The target is an arsenate reductase family protein from Zobellia.

Target sequence: MPELATSEYEIILYYNPSRASAEKTLAYAIGEGLPVRDVDILKNIFTGTQLEELAERLSVTLEGLVNKEHPDFPSQFNDANLSDNDWIKLLRKSPKYIKEPIAIRGHKSIFVETPSDLSRL

Starting nanobody, numbered sequentially along the chain: QVQLQESGGGLVQAGGSLRLSCAASGSLSRFFLVGWYRQAPGKEREQVAGITKSGFEIYADSVKGRFTISRDNDTVYLQMNSLKPEDTAVYYCAAFDHPGGGRIRVIRYWGQGTQVTVSS

Predicted starting complex, target first:
């Protein structure tokens, strides 16, 4: 909790601002009048503890936080048996590989698959 | 400060078309999102359509395929085709400034509204 930004009222949106999905999600939130606070994940690097908390909140492994579909993602890691610490090092060095957007409100945490998912928070 | 002025409203028969325009006192290109809202008597204001800085278009499900949003440097348009009596409302132009960077206040600018009435 103290490691990740959270709010009972505002939706905290972790996103990569260069991705079209991020723009669509933020535009939906603004257009609907949802209270949103955006966090650029390329400028605000998650700590290892924050990544562990994030994985727990989203009910995935550390590997489950990795966007392996990213065009620059090294193919040698697709089937790799990396440790949790190795995945943390990768995501801290290359935050562009983090699955995003991620939205958090109070105790609810989701990967945003479509912008309207924000309405479930 | 930006001022928004709507035009193009009026009375039209069901199945007809209208084109709404919203002129801004400055450039609209700086706004993260510009668009159209509507409010029918006794109902809450709802988003009809929006267009982002990069040109991504958003539509309410009730108007998809019938309405088209577009913009120039200082004007945003809403082409409304196949109008239904349910589209009767005051239509508002809106612009949203979002400076970003983790401290967010969405600054909202609203027009005065233009009446659209669709008779059956």
């Amino acid at each position: 909790m103290p490691e990740l930004a959270t709010s009972e009222y505002e939706i905290i949106l972790y996103y990569n601002p260069s991705r079209a999905s991020a723009e669509k999600t933020l535009a939906y939130a603004i257009g609907e009048g949802l209270p949103v606070r955006d966090v650029d994940i390329l400028k605000n690097i998650f700590t290892g503890t924050q990544l562990e908390e994030l994985a727990e909140r989203l009910s995935v492994t550390l590997e489950g936080l990795v966007n392996k579909e990213h065009p620059d993602f090294p193919s040698q890691f697709n089937d790799a048996n990396l440790s949790d610490n190795d995945w943390i090092k990768l995501l801290r060095k290359s935050p562009k590989y983090i699955k995003e957007p991620i939205a958090i409100r109070g105790h609810k945490s989701i990967f945003v698959e479509t912008p309207s998912d924000l309405s479930r928070l | 400060q930006v001022q928004l002025q709507e035009s193009g409203g009026g009375l039209v028969q069901a199945g007809g078309s209208l084109r709404l325009s919203c002129a801004a006192s400055g450039s609209l290109s700086r706004f993260f999102l510009v668009g159209w809202y509507r409010q029918a008597p006794g109902k809450e204001r709802e988003q009809v359509a929006g267009i982002t800085k990069s040109g991504f278009e958003i539509y309410a499900d009730s108007v998809k395929g019938r309405f088209t949003i577009s913009r120039d440097n200082d004007t945003v348009y809403l082409q409304m085709n196949s109008l239904k009596p349910e589209d009767t409302a005051v239509y508002y132009c809106a612009a949203f400034d979002h400076p970003g960077g983790g401290r967010i206040r969405v600054i909202r600018y609203w027009g005065q509204g233009t009446q659209v009435t669709v008779s059956s």

All structures and binding effects described here are computed predictions, not measurements.

## Step 1: position 96

With F to Q at position 96, the binder is predicted to bind far less tightly. F96, in CDR3, rests against I30 on a target helix, while the variant has no reliable pose. A polar amide probably makes a poor partner for that hydrophobic side chain.

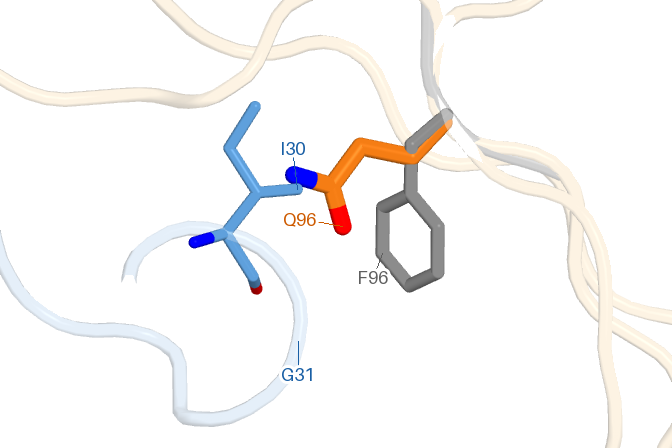
F to Q at position 96 near target I30 and G31, overlaid on the earlier pose, with the old side chain gray, the new one orange and target residues blue. These views use one predicted model apiece and draw its polar contacts as dashes; the text follows the consensus of the predictions, so the two can differ.

## Step 2: position 56

The predicted outcome of F to D at position 56 is a loss of binding. F56, in CDR2, lies against target K24, but the variant cannot be placed with confidence. Although aspartate could pair with lysine, nearby target E23 may repel it.

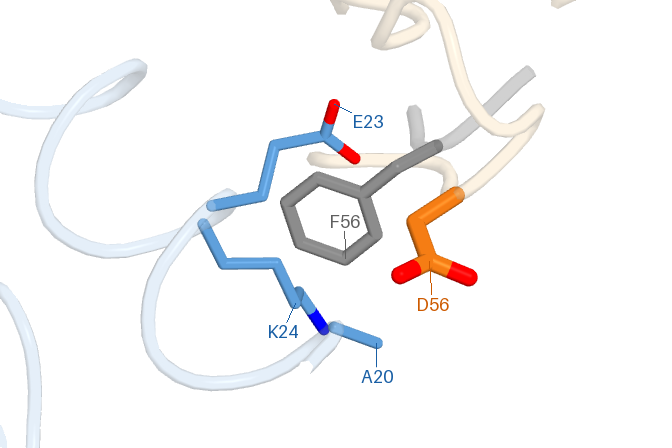
F to D at position 56, with target A20, E23 and K24.

## Step 3: position 100

With G to V at position 100, modelled binding stays about the same. This CDR3 glycine has no stable contact, and valine only grazes target Y15 and D38, while binder I104 loses its contact with D38. The starting design stays.

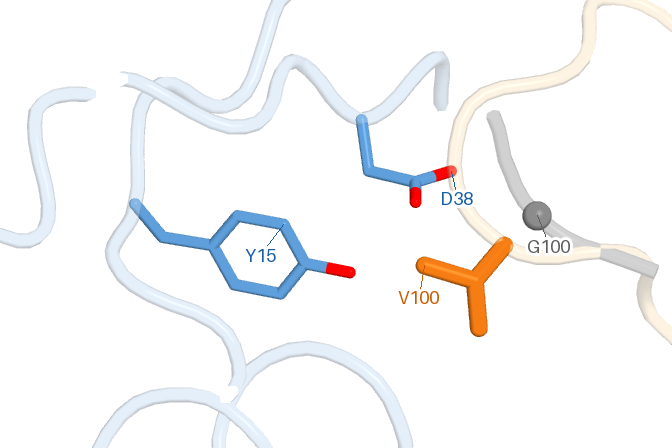
G to V at position 100, with target Y15 and D38.

## Step 4: position 32

Changing F to H at position 32 is predicted to reduce affinity. F32, in CDR1, covers target E23, L26, A27 and I30; histidine yields no dependable pose. Its smaller, more polar ring probably suits this largely hydrophobic patch less well.

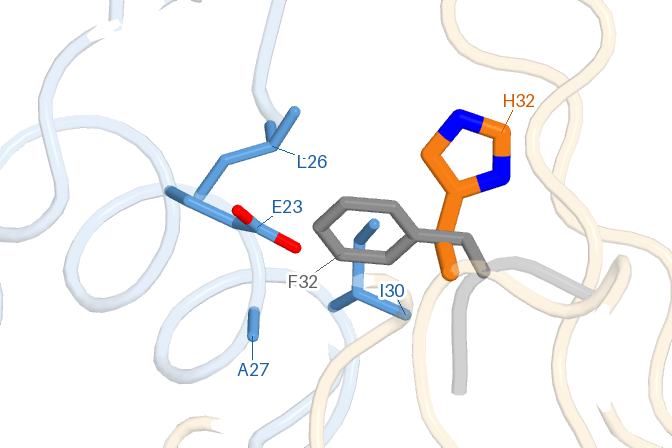
F to H at position 32, with target E23, L26, A27 and I30.

## Step 5: position 56

My read of the prediction for F to N at position 56 is a gain in affinity. Asparagine keeps the contact with target K24, reaches A20 and hydrogen-bonds to E23. Binder I58 also meets K24, though binder L33 and I104 lose contact with target I30 and D38, respectively. Unlike aspartate, a neutral amide can donate a hydrogen bond to glutamate, which may explain the difference. This becomes the best design so far.

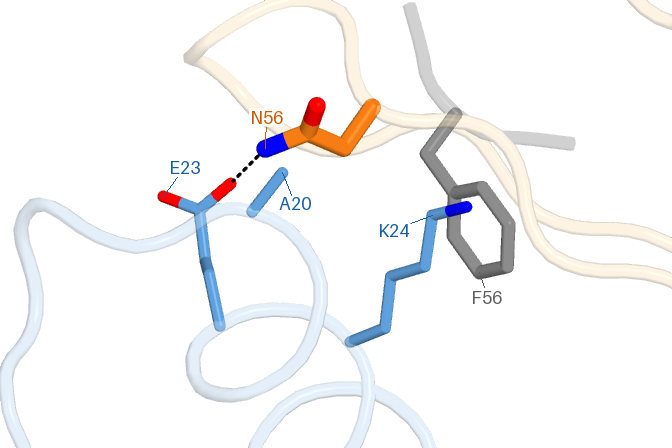
F to N at position 56, with target A20, E23 and K24.

## Step 6: position 58

Against the best design so far, I to V at position 58 gives worse computed binding. In CDR2, isoleucine spans target K24 and A27, whereas valine reaches only K24. Binder R103 gains contact with target R37, but apparently not enough to offset the shorter side chain.

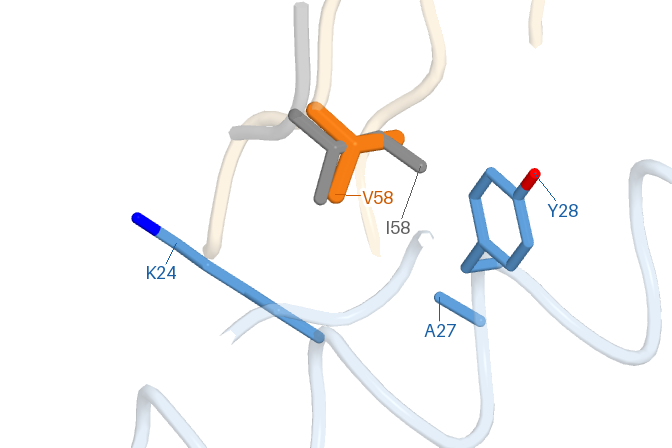
I to V at position 58, with target K24, A27 and Y28.

## Step 7: positions 32 and 54

With F to Y at position 32 and S to Y at position 54, the binder is predicted to bind less tightly. Y32 keeps phenylalanine's contacts and adds hydrogen bonds to the side chain and backbone of target E23. In CDR2, Y54 leans on E23 but loses serine's hydrogen bond to it. Neither substitution can be blamed alone.

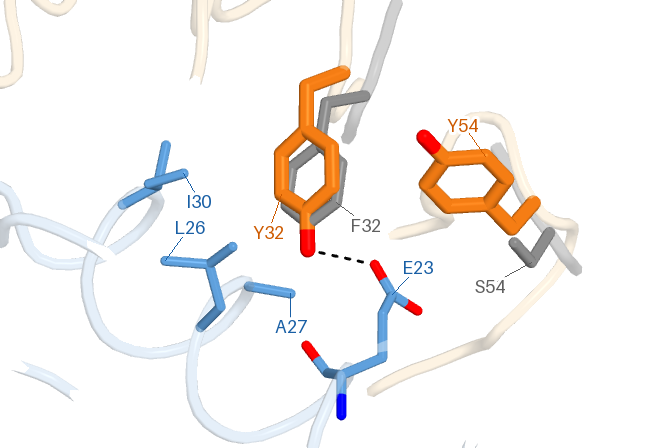
F to Y at position 32 and S to Y at position 54, with target E23, L26, A27 and I30.

## Step 8: position 56

The modelled outcome of N to K at position 56 is a large loss of binding. Asparagine's fit against target A20, E23 and K24 gives way to an uncertain pose. With E23 and K24 side by side, either charge here may meet a repelling neighbour.

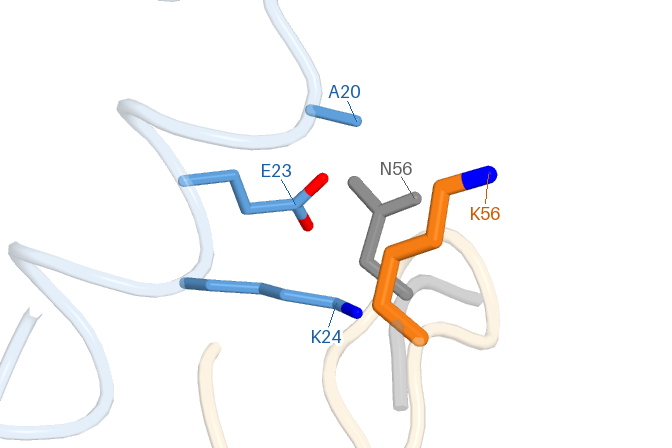
N to K at position 56, with target A20, E23 and K24.

## Step 9: position 103

With R to Y at position 103, the binder is expected to bind about as well. This CDR3 arginine only brushes target R37, and tyrosine finds no lasting contact, so little seems to be at stake. R103 stays.

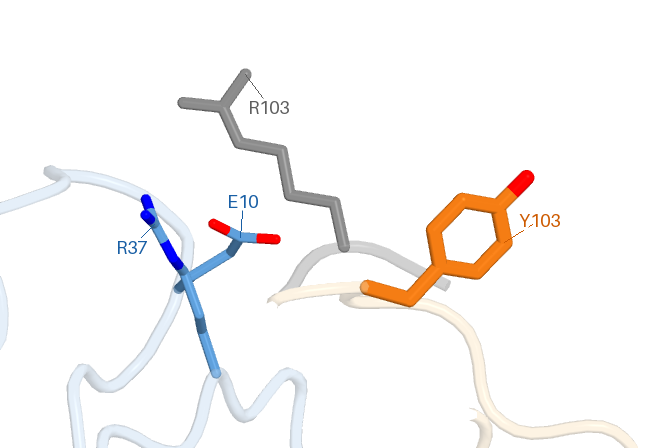
R to Y at position 103, with target E10 and R37.

## Step 10: position 103

Changing R to T at position 103 is predicted to roughly preserve affinity. Threonine skims target V36, R37 and D38 on a strand, a contact as marginal as arginine's. The substitution is not kept.

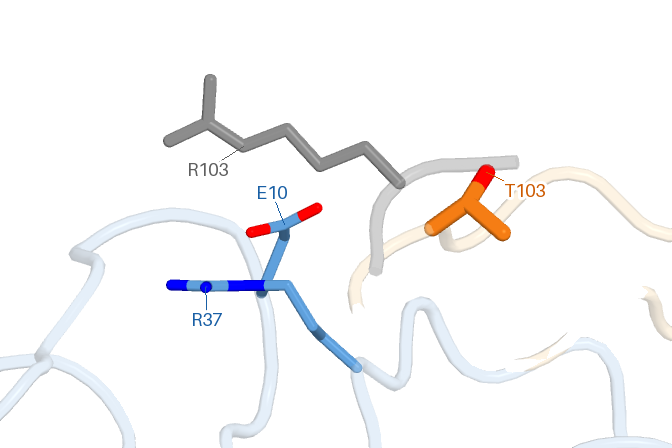
R to T at position 103, with target E10 and R37.

## Step 11: positions 58 and 98

I read I to L at position 58 with H to Y at position 98 as a predicted gain in affinity. Leucine retains the contacts with target K24 and A27. In CDR3, Y98 keeps histidine's hydrogen bond to target D38 and also nestles against L26, I30 and D38. That broader contact is a plausible cause, but neither substitution is tested alone. Both carry forward.

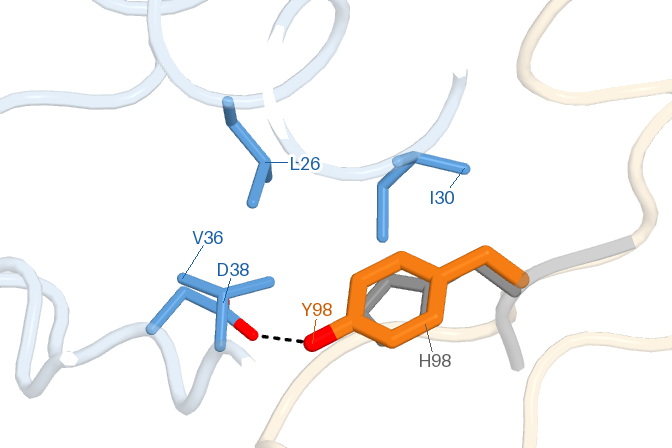
H to Y at position 98, with target L26, I30, V36 and D38.

## Step 12: position 52

Relative to the best design so far, T to L at position 52 gives far worse computed binding. Leucine touches target E23 and A27 but cannot make the CDR2 threonine's hydrogen bond to E23. Binder F32 loses contact with E23, binder N56 leaves target A20, and framework Y37 loses its hydrogen bond to the target G31 backbone. The extra bulk may unseat the binder.

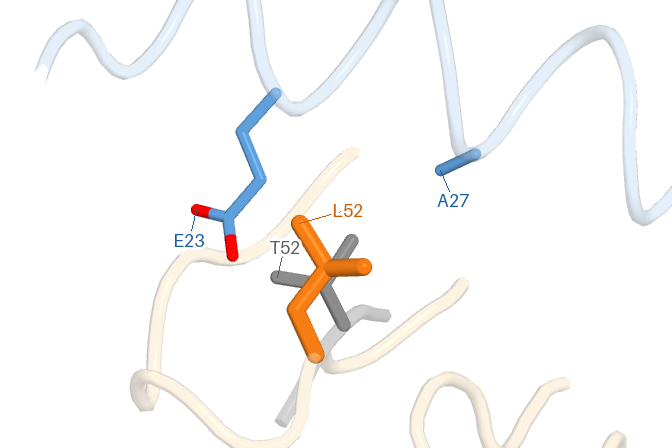
T to L at position 52, with target E23 and A27.

## Step 13: position 32

With F to K at position 32, the binder is predicted to bind less tightly. Lysine gives up the ring's hold on target E23, L26 and A27 and only grazes I30. A new backbone hydrogen bond from binder S54 to E23 and a salt bridge from binder R103 to target E10 apparently cannot replace that hydrophobic cover.

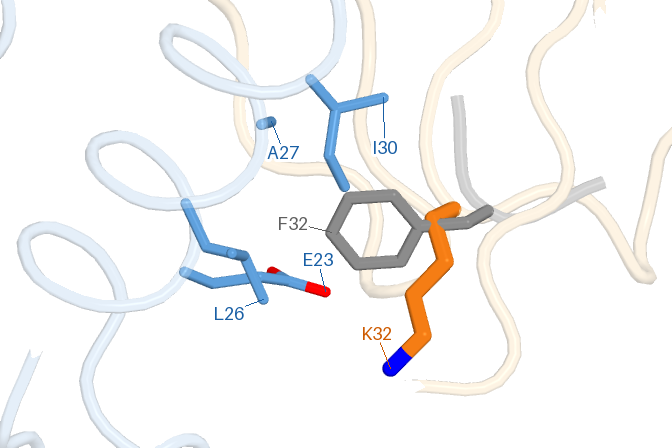
F to K at position 32, with target E23, L26, A27 and I30.

## Step 14: position 98

The predicted outcome of Y to W at position 98 is weaker binding. Tryptophan still lies against target L26, I30 and D38, but the hydrogen bond to D38 disappears. Aromatic bulk alone seems insufficient here.

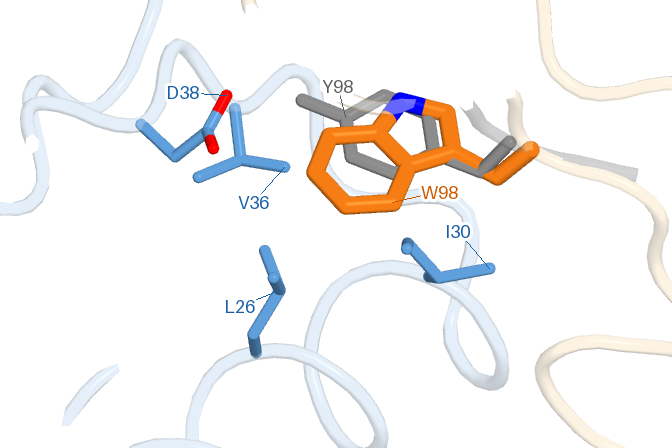
Y to W at position 98, with target L26, I30, V36 and D38.

## Step 15: position 54

With S to N at position 54, modelled binding is about the same. Both residues hydrogen-bond to target E23, and asparagine's added packing there brings no evident benefit. S54 stays.

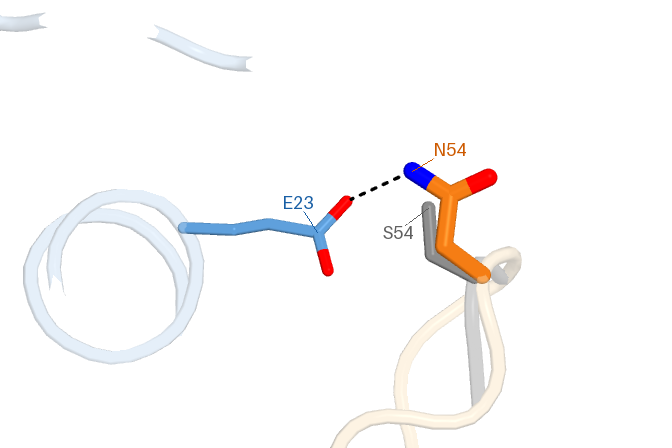
S to N at position 54, with target E23.

## Step 16: position 103

Changing R to P at position 103 is predicted to enhance affinity. Arginine has no stable contact in this design, whereas proline settles against target loop residues E10 and P35. The backbone of binder G101 gains a hydrogen bond to target R37, though binder F32 loses contact with target E23. Since tyrosine and threonine made little difference earlier, proline may help by shaping CDR3, beyond simply removing a charge. This becomes the best design so far.

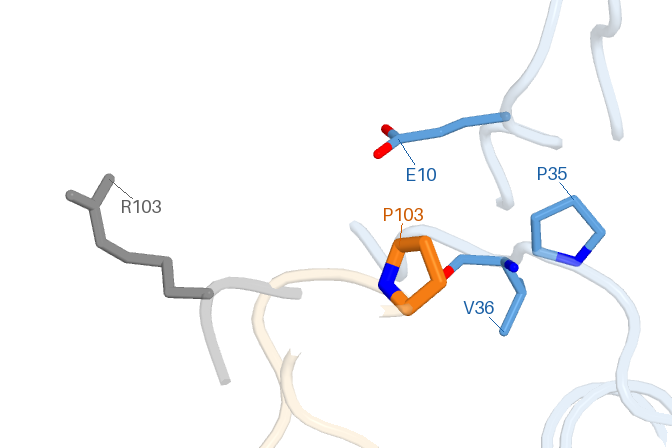
R to P at position 103, with target E10, P35 and V36 and the old binder overlaid on the new pose.

## Step 17: position 96

My read of the model for F to L at position 96 is a loss in affinity. Leucine keeps target I30 but not G31, and binder Y98 slips off target L26. Binder Q47 gains contact with G31 and a hydrogen bond to target E32, and binder R108 bonds to the I30 backbone. Even so, the broader ring seems to fill this space better.

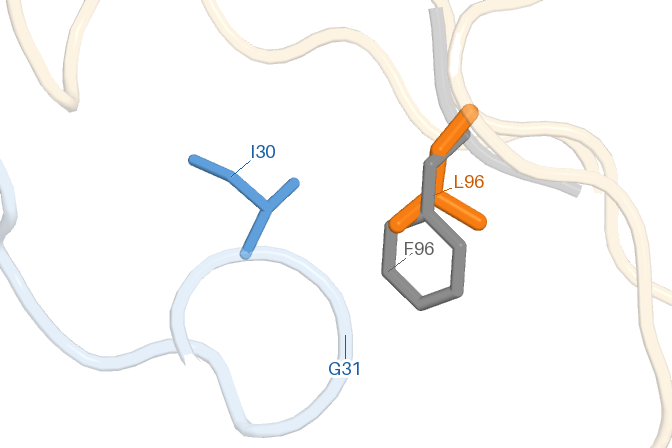
F to L at position 96, with target I30 and G31.

## Step 18: position 98

Against the best design so far, Y to G at position 98 gives far worse computed binding. Tyrosine's contacts with target L26, I30 and D38 all vanish. Binder F32 regains target E23, but binder G101 loses its bond to target R37 and binder P103 leaves target P35. Y98 therefore seems to brace the loop as well.

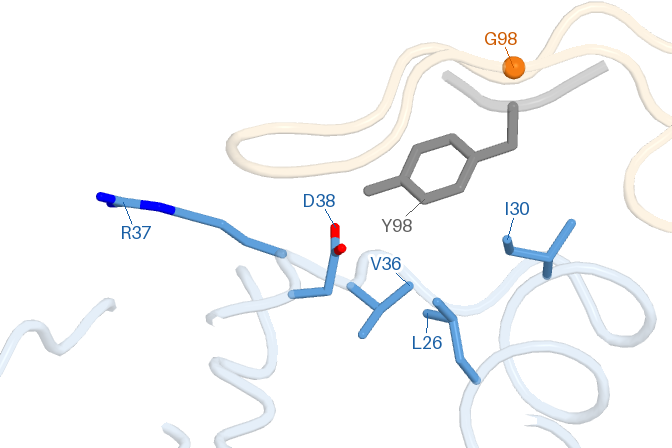
Y to G at position 98, with target L26, I30, V36, R37 and D38.

## What this target wants

The best design overall comes from step 16 and carries N56, L58, Y98 and P103. It is predicted to bind far better than the start, with a confidently modelled interface.

Final sequence: QVQLQESGGGLVQAGGSLRLSCAASGSLSRFFLVGWYRQAPGKEREQVAGITKSGNELYADSVKGRFTISRDNDTVYLQMNSLKPEDTAVYYCAAFDYPGGGPIRVIRYWGQGTQVTVSS

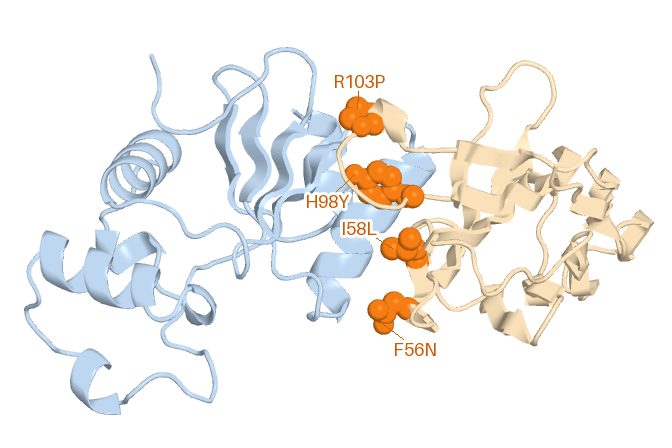
The final complex, with the target pale blue, the binder pale orange and side chains that differ from the start as orange spheres.

The predictions favor hydrophobic cover for the target helix at L26, A27, I30 and G31. Phenylalanine does best among the residues tried at binder positions 32 and 96, and position 58 needs leucine or isoleucine to reach target A27. Around target E23, they favor compact, neutral hydrogen-bond donors: threonine at binder position 52, serine or asparagine at 54, and asparagine at 56.

Toward the target strand, they favor tyrosine at binder position 98, which joins hydrophobic packing to a hydrogen bond with target D38. Proline suits position 103, beside target E10 and P35, while the binder's G101 backbone bonds to target R37 and D38.

The predictions argue against either charge at binder position 56, polar replacements at 32 or 96, smaller hydrophobic residues at 58 or 96, and losing the hydroxyl-bearing side chains at 52 and 98.